Mutating an antibody Fv against a Bacillota CAAX prenyl protease 2 family protein

The target was a CAAX prenyl protease 2/Lysostaphin resistance protein A-like domain-containing protein from Bacillota.

Target sequence: MGWFMAGLATGMAMMLLVHLVQRAGGWVTMGPGEGFGDGRGWASLAALVAVSALEEWFFRGLLFGWMLPRAGSLATLAATSLLFGLLHLGNRVNGLTVFNAVLAGAAFGAARLHTGGLGLAAGIHVGWNLMQWPLLGYPLYGAEERGFLRFPKLLTARPGGPPLLSGGRFGPEASLLDTAAFGLLLVWLLRRMEWL

Starting Fv, numbered sequentially along each chain: VH: EVQLVESGGGLVQPGGSLRLSCAASGFTYTYYIDHWVRQAPGKGLEWVASINVNSLMTSYADSVKGRFTISADTSKNTAYLQMNSLRAEDTAVYYCARKVYVGFFIDIGAFQYWGQGTLVTVSS VL: DIQMTQSPSSLSASVGDRVTITCRASQSIFDDLAWYQQKPGKAPKLLIYSASNLYSGVPSRFSGSRSGTDFTLTISSLQPEDFATYYCQQHLSALRTFGQGTKVEIK

The two are predicted to dock like this:
């Protein structure tokens, strides 16, 4: 419980900080939200949390737990990070989005190594997604452009600066700010557990 | 109430082997790094080895690499130092020490808990 | 490796004296330095971590400071129980290194 809440706060703070940098740079404009007034919105929010938690349960629970005693920490971290990144390949990704997905997977894996459980990793993952989409209304991996679900938003974030800084219509995961956020988290976790 | 207790020290001939144990009790922390630190008679402290019990990463001082192996059995709350190919200069009191993580954003970095030490004498 | 040079190697002092012990790192370690107290036949005890932070339960007469790569442990008014050997330790690297020690003796 405590690790999940610490992760949740951390992930939300990371995305909020990215947002504040986007605002200071003039790379995002904000508009009104939508969709919180019906059960479909709440179901979509529950699905977002469930999918994020299930991803961490699989990668940081099952796969990490099986592999760590057999292959050691470096190999386990590398393999789970690469697989996490590769499973985020799609028609509208580019090299930076794949790199950022691998980097996020490494940060989540380091959180798993740091605490010995999946709570911190799941919290960070869920917290980042919650701040990104239902709170701030940024695009999530281009999901709205694909047209399948309308997720509820408190606010709407419209990226408008250089794509490397804003992430464009794909969302923050296509930005160098995502790279910086998860890169710093990874280094902090590796340093804290004295890997480095 | 928290306690680290070393055992397994003794007299051994050069080239011999010993296994030291560090039994922990009273700890509620689930994340920690265990260390071995030695002190030759009349000399200062020398760090020997460490193990992070969650990441399974180990580190060794150059003076013991290849000869000493640190390990841990968290189900028994015990860390071990397997010492092989012992030399006279390995004669020392061996302490176990524990670095615990006391909060999510706080990292003391230093060793908060120490055992009483166990004497290893390497002599023919 | 990061070498820690501690001075003096010993000193004599009276109860009530202000005592200063120094430790120099061979390279920048930021504030990642700890001080330990060790009495004869006993294990070391943590006094100061991160250069200046007093560990829980340590009397306030102990203090630490940093200037560049130079670190100082100060005992503002030496007490009878403070006669011991003091060690600095860098904790920047996982490969910890200690200073040579400073023995504080009764004058």
């Amino acid at each position: 419980m405590g690790w999940f809440m610490a992760g949740l706060a951390t992930g939300m703070a990371m995305m909020l900080l990215v947002h504040l940098v986007q605002r200071a740079g003039g790379w995002v404009t904000m508009g009104p939200g939508e969709g919180f007034g019906d059960g479909r919105g709440w179901a979509s929010l529950a699905a977002l949390v469930a999918v994020s938690a299930l991803e961490e349960w699989f990668f940081r629970g099952l796969l990490f737990g099986w592999m760590l005693p057999r292959a050691g920490s470096l190999a386990t971290l590398a393999a789970t990070s690469l697989l996490f990144g590769l499973l985020h390949l799609g028609n509208r990704v580019n090299g930076l989005t794949v790199f950022n997905a691998v980097l996020a997977g490494a940060a989540f894996g380091a959180a798993r190594l740091h605490t010995g459980g999946l709570g911190l990793a799941a919290g960070i993952h869920v917290g980042w997604n919650l701040m990104q989409w239902p709170l701030l209304g940024y695009p999530l991996y281009g999901a709205e452009e694909r047209g399948f679900l309308r997720f509820p938003k408190l606010l709407t974030a419209r990226p408008g600066g250089p794509p490397l800084l804003s992430g464009g219509r794909f969302g923050p995961e296509a930005s160098l700010l995502d790279t910086a956020a998860f890169g710093l988290l990874l280094v902090w976790l590796l340093r804290r557990m004295e890997w480095l | 109430e928290v306690q680290l207790v070393e055992s397994g020290g003794g007299l051994v001939q050069p080239g011999g082997s010993l296994r030291l144990s560090c039994a922990a009790s009273g700890f509620t922390y689930t994340y920690y790094i265990d260390h071995w630190v030695r002190q030759a008679p009349g000399k200062g402290l020398e760090w020997v080895a460490s193990i992070n019990v969650n990441s399974l990463m180990t580190s060794y001082a150059d003076s013991v690499k290849g000869r000493f192996t640190i390990s841990a059995d968290t189900s028994k709350n015990t860390a071990y130092l397997q010492m092989n190919s012992l030399r006279a200069e390995d004669t020392a009191v061996y302490y176990c020490a524990r670095k615990v993580y006391v909060g999510f954003f706080i990292d003391i970095g230093a060793f908060q808990y120490w055992g009483q030490g166990t004497l290893v004498t390497v002599s023919s | 490796d990061i070498q820690m040079t501690q001075s003096p190697s010993s000193l004599s002092a009276s109860v009530g004296d202000r005592v200063t012990i120094t430790c120099r790192a061979s390279q920048s370690i930021f504030d990642d330095l700890a001080w330990y107290q060790q009495k004869p036949g006993k294990a070391p005890k943590l006094l100061i971590y991160s250069a200046s932070n007093l560990y829980s339960g340590v009397p306030s007469r102990f203090s630490g400071s940093r200037s560049g790569t130079d670190f100082t442990l100060t005992i503002s008014s030496l007490q009878p129980e403070d006669f011991a050997t003091y060690y600095c330790q860098q904790h920047l690297s996982a490969l910890r290194t200690f200073g040579q020690g400073t023995k504080v003796e009764i004058k």

All structures and binding effects described here were computed, and none was measured.

The first mutant was heavy-chain Tyr101Val, in CDR-H3. The tyrosine lay against target His114 and Arg192 and hydrogen-bonded to the Arg192 backbone. In short, predicted binding went sharply downward. The mutant could not be placed reliably on the target. Valine lacks the ring and hydroxyl, which this particular version of the interface may have depended on.

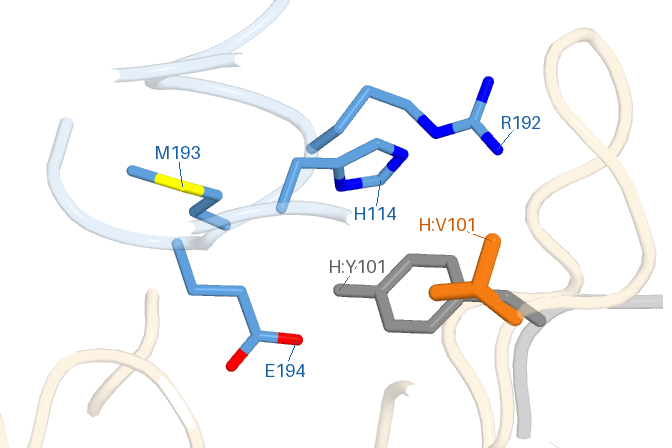
Heavy-chain Tyr101Val near target His114, Arg192, Met193 and Glu194, with the old side chain gray, the new one orange and target residues blue. Here and below, any dashes link polar atoms that lie close in one sampled model; the discussion ignores those that don't recur across predictions.

Heavy-chain Ile33Trp changed a CDR-H1 residue that rested against target Glu194. This mutant was predicted to bind far less avidly than the starting design. No trustworthy pose emerged, but a plausible explanation is that the bulky indole did not fit beside the glutamate.

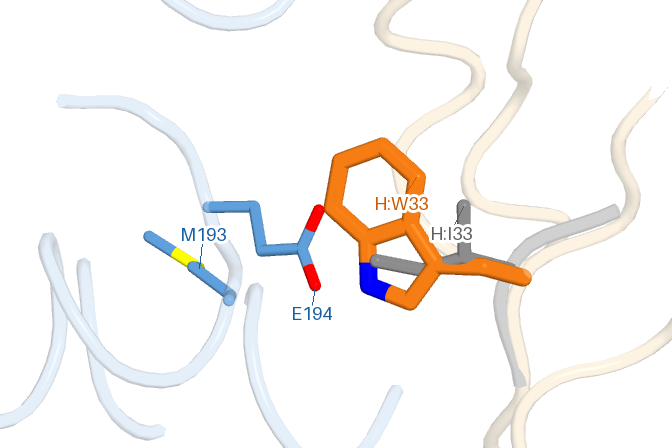
Heavy-chain Ile33Trp overlaid on the earlier design's pose, with target Met193 and Glu194.

Heavy-chain Tyr31Lys replaced a CDR-H1 ring that leaned on target His114. According to the structural model, it greatly decreased binding, and the pose became uncertain. A flexible, charged lysine was probably a poor substitute for an uncharged packing surface.

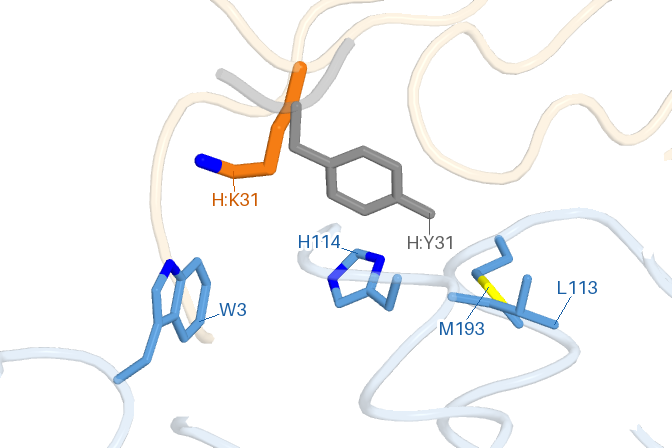
Heavy-chain Tyr31Lys with target Trp3, Leu113, His114 and Met193.

Heavy-chain Asn52His, in CDR-H2, altered a residue hydrogen-bonded to the backbone of target Met193. The computed verdict was much improved binding, and this became the best design so far. The histidine hydrogen-bonded to target His114 and packed against both His114 and Met193. Imidazole combines polar atoms with a flat face, which likely suited this mixed surface. Elsewhere, heavy-chain Ser55 gained packing and a hydrogen bond with target Trp195, and heavy-chain Phe105 reached target Trp188. The backbones of heavy-chain Gly103, Phe104 and Ile106 lost their hydrogen bonds to target Arg192.

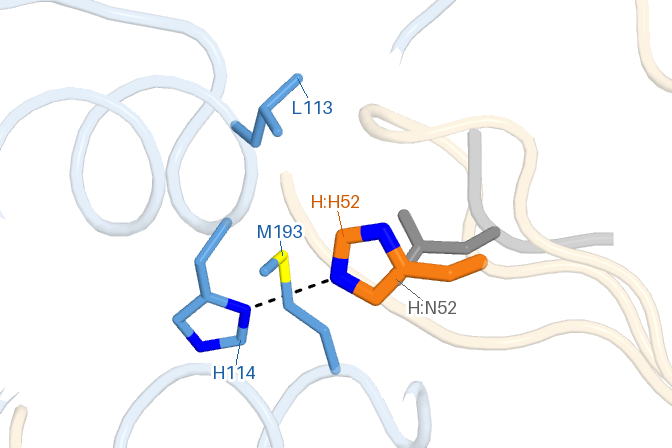
Heavy-chain Asn52His with target Leu113, His114 and Met193.

Light-chain Ala94Pro, in CDR-L3, replaced an alanine that only grazed target Glu194. Predicted engagement remained steady relative to the Asn52His design, which was kept. Proline packed against target Glu194 and Leu196, but this added contact at the end of the target chain apparently counted for little.

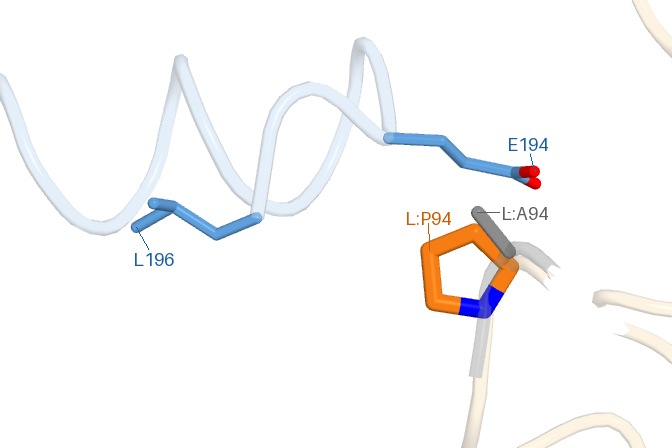
Light-chain Ala94Pro with target Glu194 and Leu196.

The next mutant was heavy-chain His52Gly + Tyr101Gly + Phe104His. His52 had contacted target His114 and Met193, Tyr101 target His114 and Arg192, and Phe104 target Gly2, Trp3 and Ala6. The modelled complex seemed far more loosely bound than the best design so far and had no dependable pose. Removing two rings and making a third more polar presumably cost too much packing, though no single mutation could be blamed.

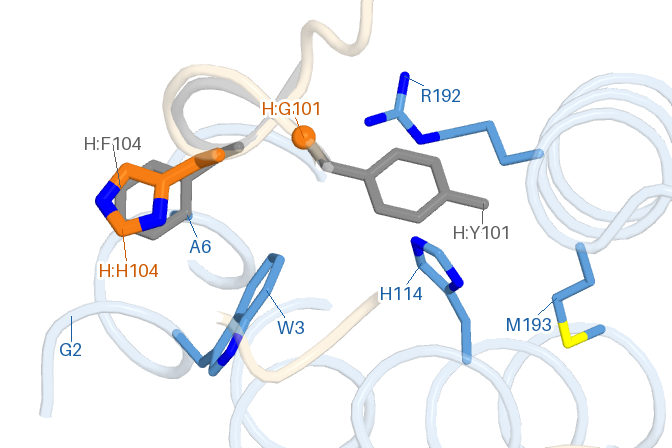
Heavy-chain Phe104His + Tyr101Gly overlaid on the earlier design's pose, with target Gly2, Trp3, Ala6, His114, Arg192 and Met193.

Heavy-chain Met57Ile + Phe105Tyr + light-chain Ala94Pro came next. Met57, in CDR-H2, had rested on target Trp195. Phe105, in CDR-H3, had packed against target Trp188 and made a backbone hydrogen bond to Arg192, while Ala94 had brushed target Glu194. Predicted binding moved upward, and all three mutations were carried forward.

Ile57 now covered target Met193 as well as Trp195. Tyr105 stayed against target Trp188 and hydrogen-bonded to Thr10, though without the backbone bond to Arg192. Pro94 again met target Glu194 and Leu196, and heavy-chain Ser55 lost its hold on target Trp195. Since Ala94Pro alone had been neutral, the extra hydrophobic packing and new hydroxyl on the heavy chain were the likelier contributors, but neither was tested separately.

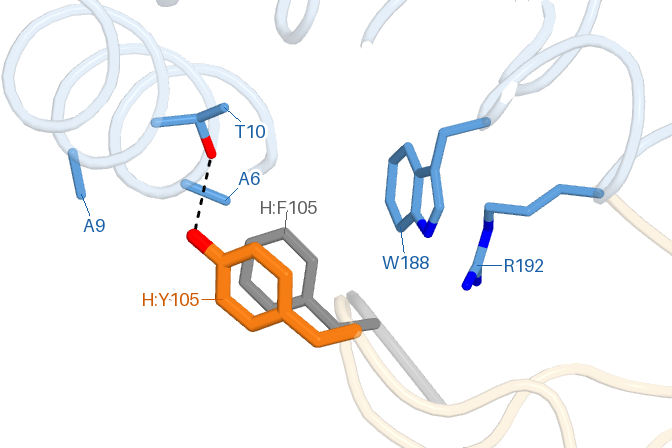
Heavy-chain Phe105Tyr with target Ala6, Ala9, Thr10, Trp188 and Arg192.

Heavy-chain Ser55Ala changed a CDR-H2 residue that touched target Leu113 and hydrogen-bonded through its backbone to target Ser73. The mutant was expected to bind about as well as the best design so far and was not adopted. Alanine kept both interactions, suggesting that the serine hydroxyl was dispensable.

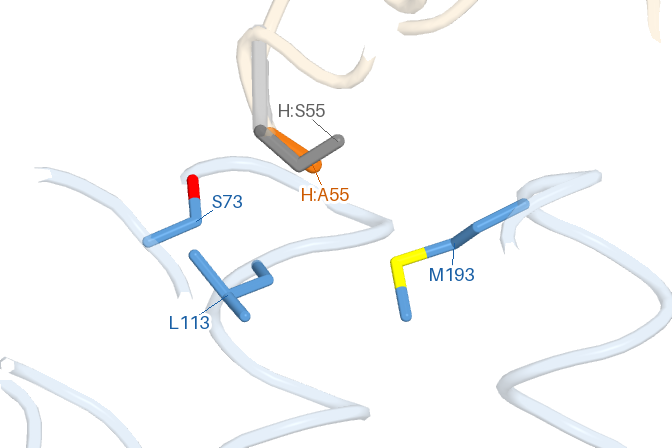
Heavy-chain Ser55Ala with target Ser73, Leu113 and Met193.

Heavy-chain Tyr31Val replaced a ring that now contacted target Trp3 as well as His114. According to the model, it increased binding, making this the best design so far. Valine preserved both contacts and added target Thr115. Taken with the lysine result, this suggested that a compact, nonpolar side chain suited the spot and that aromaticity was unnecessary.

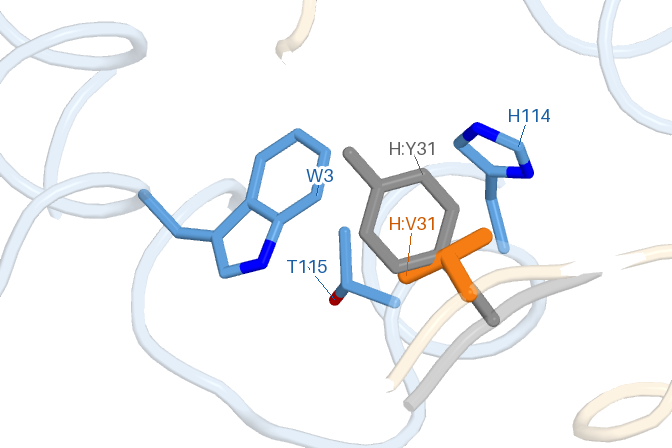
Heavy-chain Tyr31Val with target Trp3, His114 and Thr115.

Heavy-chain Phe104Leu altered a CDR-H3 residue nestled among target Trp3, Ala6, Thr10, Leu120, Trp188 and Leu189, with a backbone hydrogen bond to Arg192. The predicted verdict was unchanged binding, so phenylalanine stayed. Leucine lost target Thr10 and Leu189 but kept the rest. Heavy-chain Asp107 gained a salt bridge to target Arg192, while heavy-chain Tyr105 lost a hydrogen bond to the target Ala6 backbone. These changes may have balanced out, with leucine hydrophobic enough for the patch between the helices.

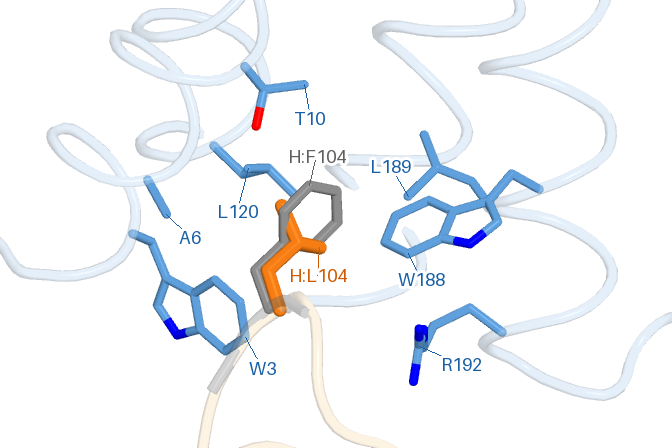
Heavy-chain Phe104Leu with target Trp3, Ala6, Thr10, Leu120, Trp188, Leu189 and Arg192.

Heavy-chain Ile33Leu revisited the residue lying against target Glu194. Modelled engagement held steady, and isoleucine was retained. Leucine made the same contact, consistent with a space that accepted a medium aliphatic side chain but not tryptophan.

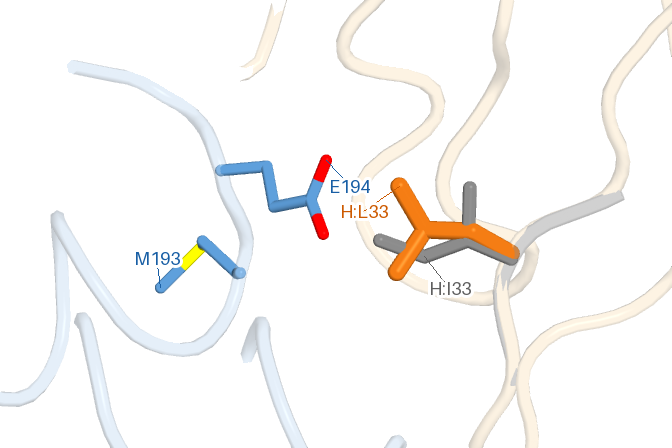
Heavy-chain Ile33Leu with target Met193 and Glu194.

Light-chain Pro94Arg replaced the proline beside target Glu194 and Leu196. The predicted complex seemed just as tightly bound, so proline stayed. Arginine kept both contacts and added a hydrogen bond to the target Trp195 backbone. The cost of ordering a long side chain may have offset that bond.

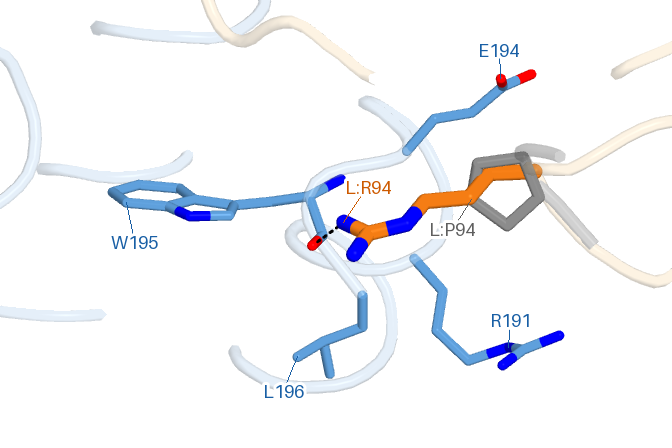
Light-chain Pro94Arg with target Arg191, Glu194, Trp195 and Leu196.

Heavy-chain Ser59Thr + Lys99Pro + light-chain Arg96Lys changed three neighbors of target Glu194. Ser59 had only skimmed it, whereas Lys99 in CDR-H3 and Arg96 in CDR-L3 each formed a salt bridge with it. Computed binding went steeply downward from the best design so far, leaving no reliable pose. Proline removed a positive charge and could have distorted the loop, and lysine may not have matched arginine's reach. Their individual shares remained unknown.

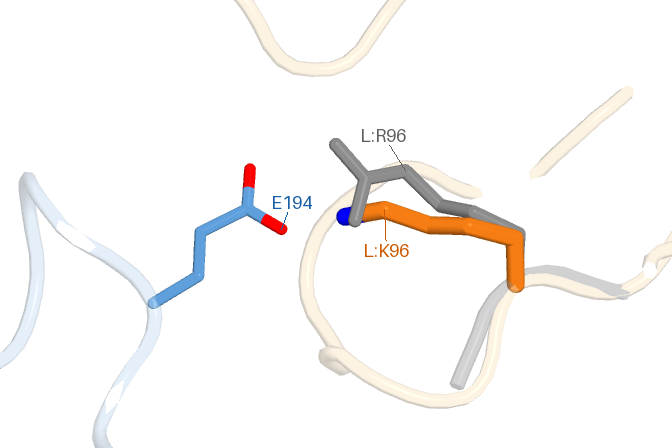
Light-chain Arg96Lys overlaid on the earlier design's pose, with target Glu194.

Heavy-chain Phe104Tyr added a hydroxyl to the ring in the hydrophobic patch around target Trp3, Leu120 and Trp188. This mutant was predicted to bind about as well as the best design so far and was not kept. Tyrosine contacted only target Gly2, Trp3 and Ala6, without the backbone bond to Arg192. The contacts did not explain why that loss cost so little.

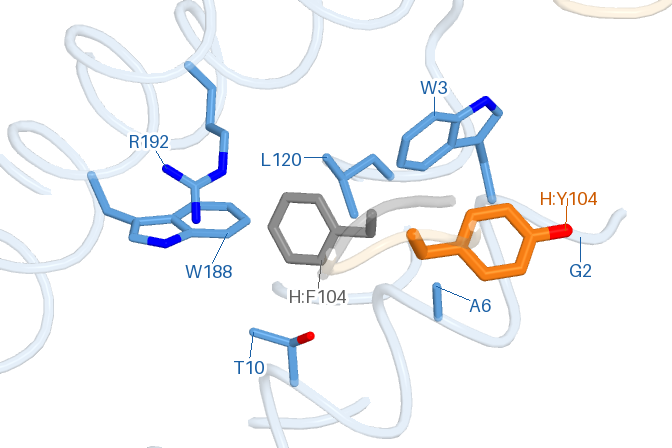
Heavy-chain Phe104Tyr with target Gly2, Trp3, Ala6, Thr10, Leu120, Trp188 and Arg192.

Heavy-chain Lys99Trp replaced the lysine that paired with target Glu194. In the model it decreased binding, so lysine was retained. Tryptophan made only glancing contact with the glutamate, and light-chain Pro94 lost touch with target Leu196. The missing salt bridge was the likely cause, perhaps compounded by the added bulk.

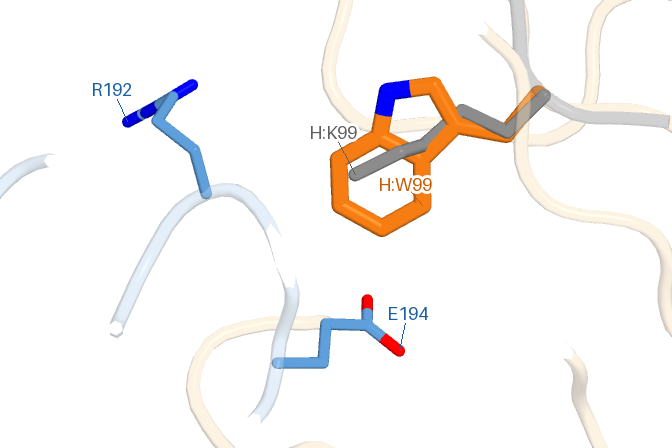
Heavy-chain Lys99Trp with target Arg192 and Glu194.

Heavy-chain Tyr101Val was then tried on the best design so far, where the tyrosine still packed against target His114 and Arg192 and bonded to the Arg192 backbone. The computed verdict was unchanged binding, and tyrosine stayed. Valine made just faint contact with target Trp3, His114 and Arg192. The same mutation had been very damaging in the starting design, so the intervening mutations had probably made the interface less dependent on this ring.

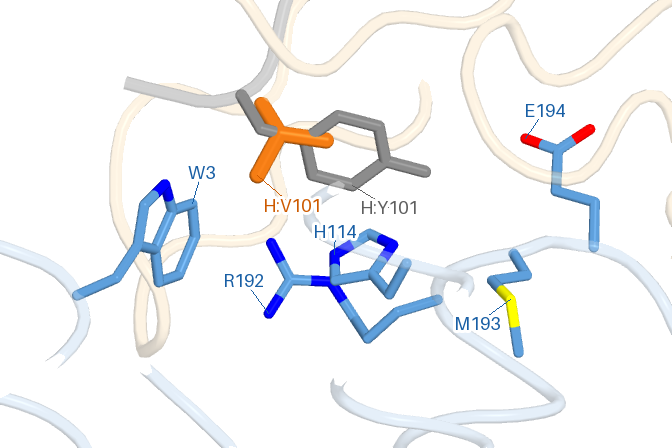
Heavy-chain Tyr101Val with target Trp3, His114, Arg192, Met193 and Glu194.

The best design overall carried heavy-chain Tyr31Val + Asn52His + Met57Ile + Phe105Tyr + light-chain Ala94Pro. It had a confidently modelled interface and was predicted to bind far better than the start.

Final sequence: VH: EVQLVESGGGLVQPGGSLRLSCAASGFTYTVYIDHWVRQAPGKGLEWVASIHVNSLITSYADSVKGRFTISADTSKNTAYLQMNSLRAEDTAVYYCARKVYVGFYIDIGAFQYWGQGTLVTVSS VL: DIQMTQSPSSLSASVGDRVTITCRASQSIFDDLAWYQQKPGKAPKLLIYSASNLYSGVPSRFSGSRSGTDFTLTISSLQPEDFATYYCQQHLSPLRTFGQGTKVEIK

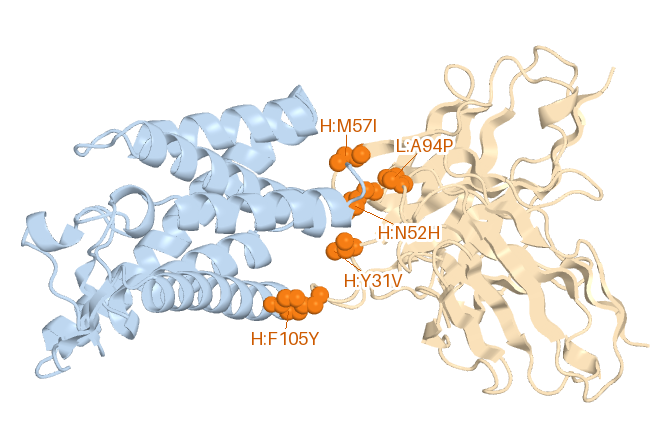
The whole final complex, with the target pale blue, the binder pale orange and side chains that differ from the start as orange spheres.

Overall, the predictions favored a binder that gripped the target around His114 and along Arg192 to Trp195. Near target His114, they favored histidine at heavy-chain 52 and a compact, nonpolar residue at heavy-chain 31. Around target Glu194, they favored the positive charges of heavy-chain Lys99 and light-chain Arg96, although only the lysine was tested alone, with isoleucine or leucine at heavy-chain 33. Heavy-chain Ile57 against target Met193 and Trp195, and heavy-chain Tyr105 near target Thr10, were favored as part of a combination.

Heavy-chain 104, facing the helical patch around target Trp3, accepted phenylalanine, leucine or tyrosine, while heavy-chain 55 and light-chain 94 tolerated the substitutions tried. The predictions argued against lysine at heavy-chain 31, tryptophan at heavy-chain 33 or 99, and stripping several interface rings at once. They also favored keeping heavy-chain Tyr101 unless the rest of the interface had already been strengthened.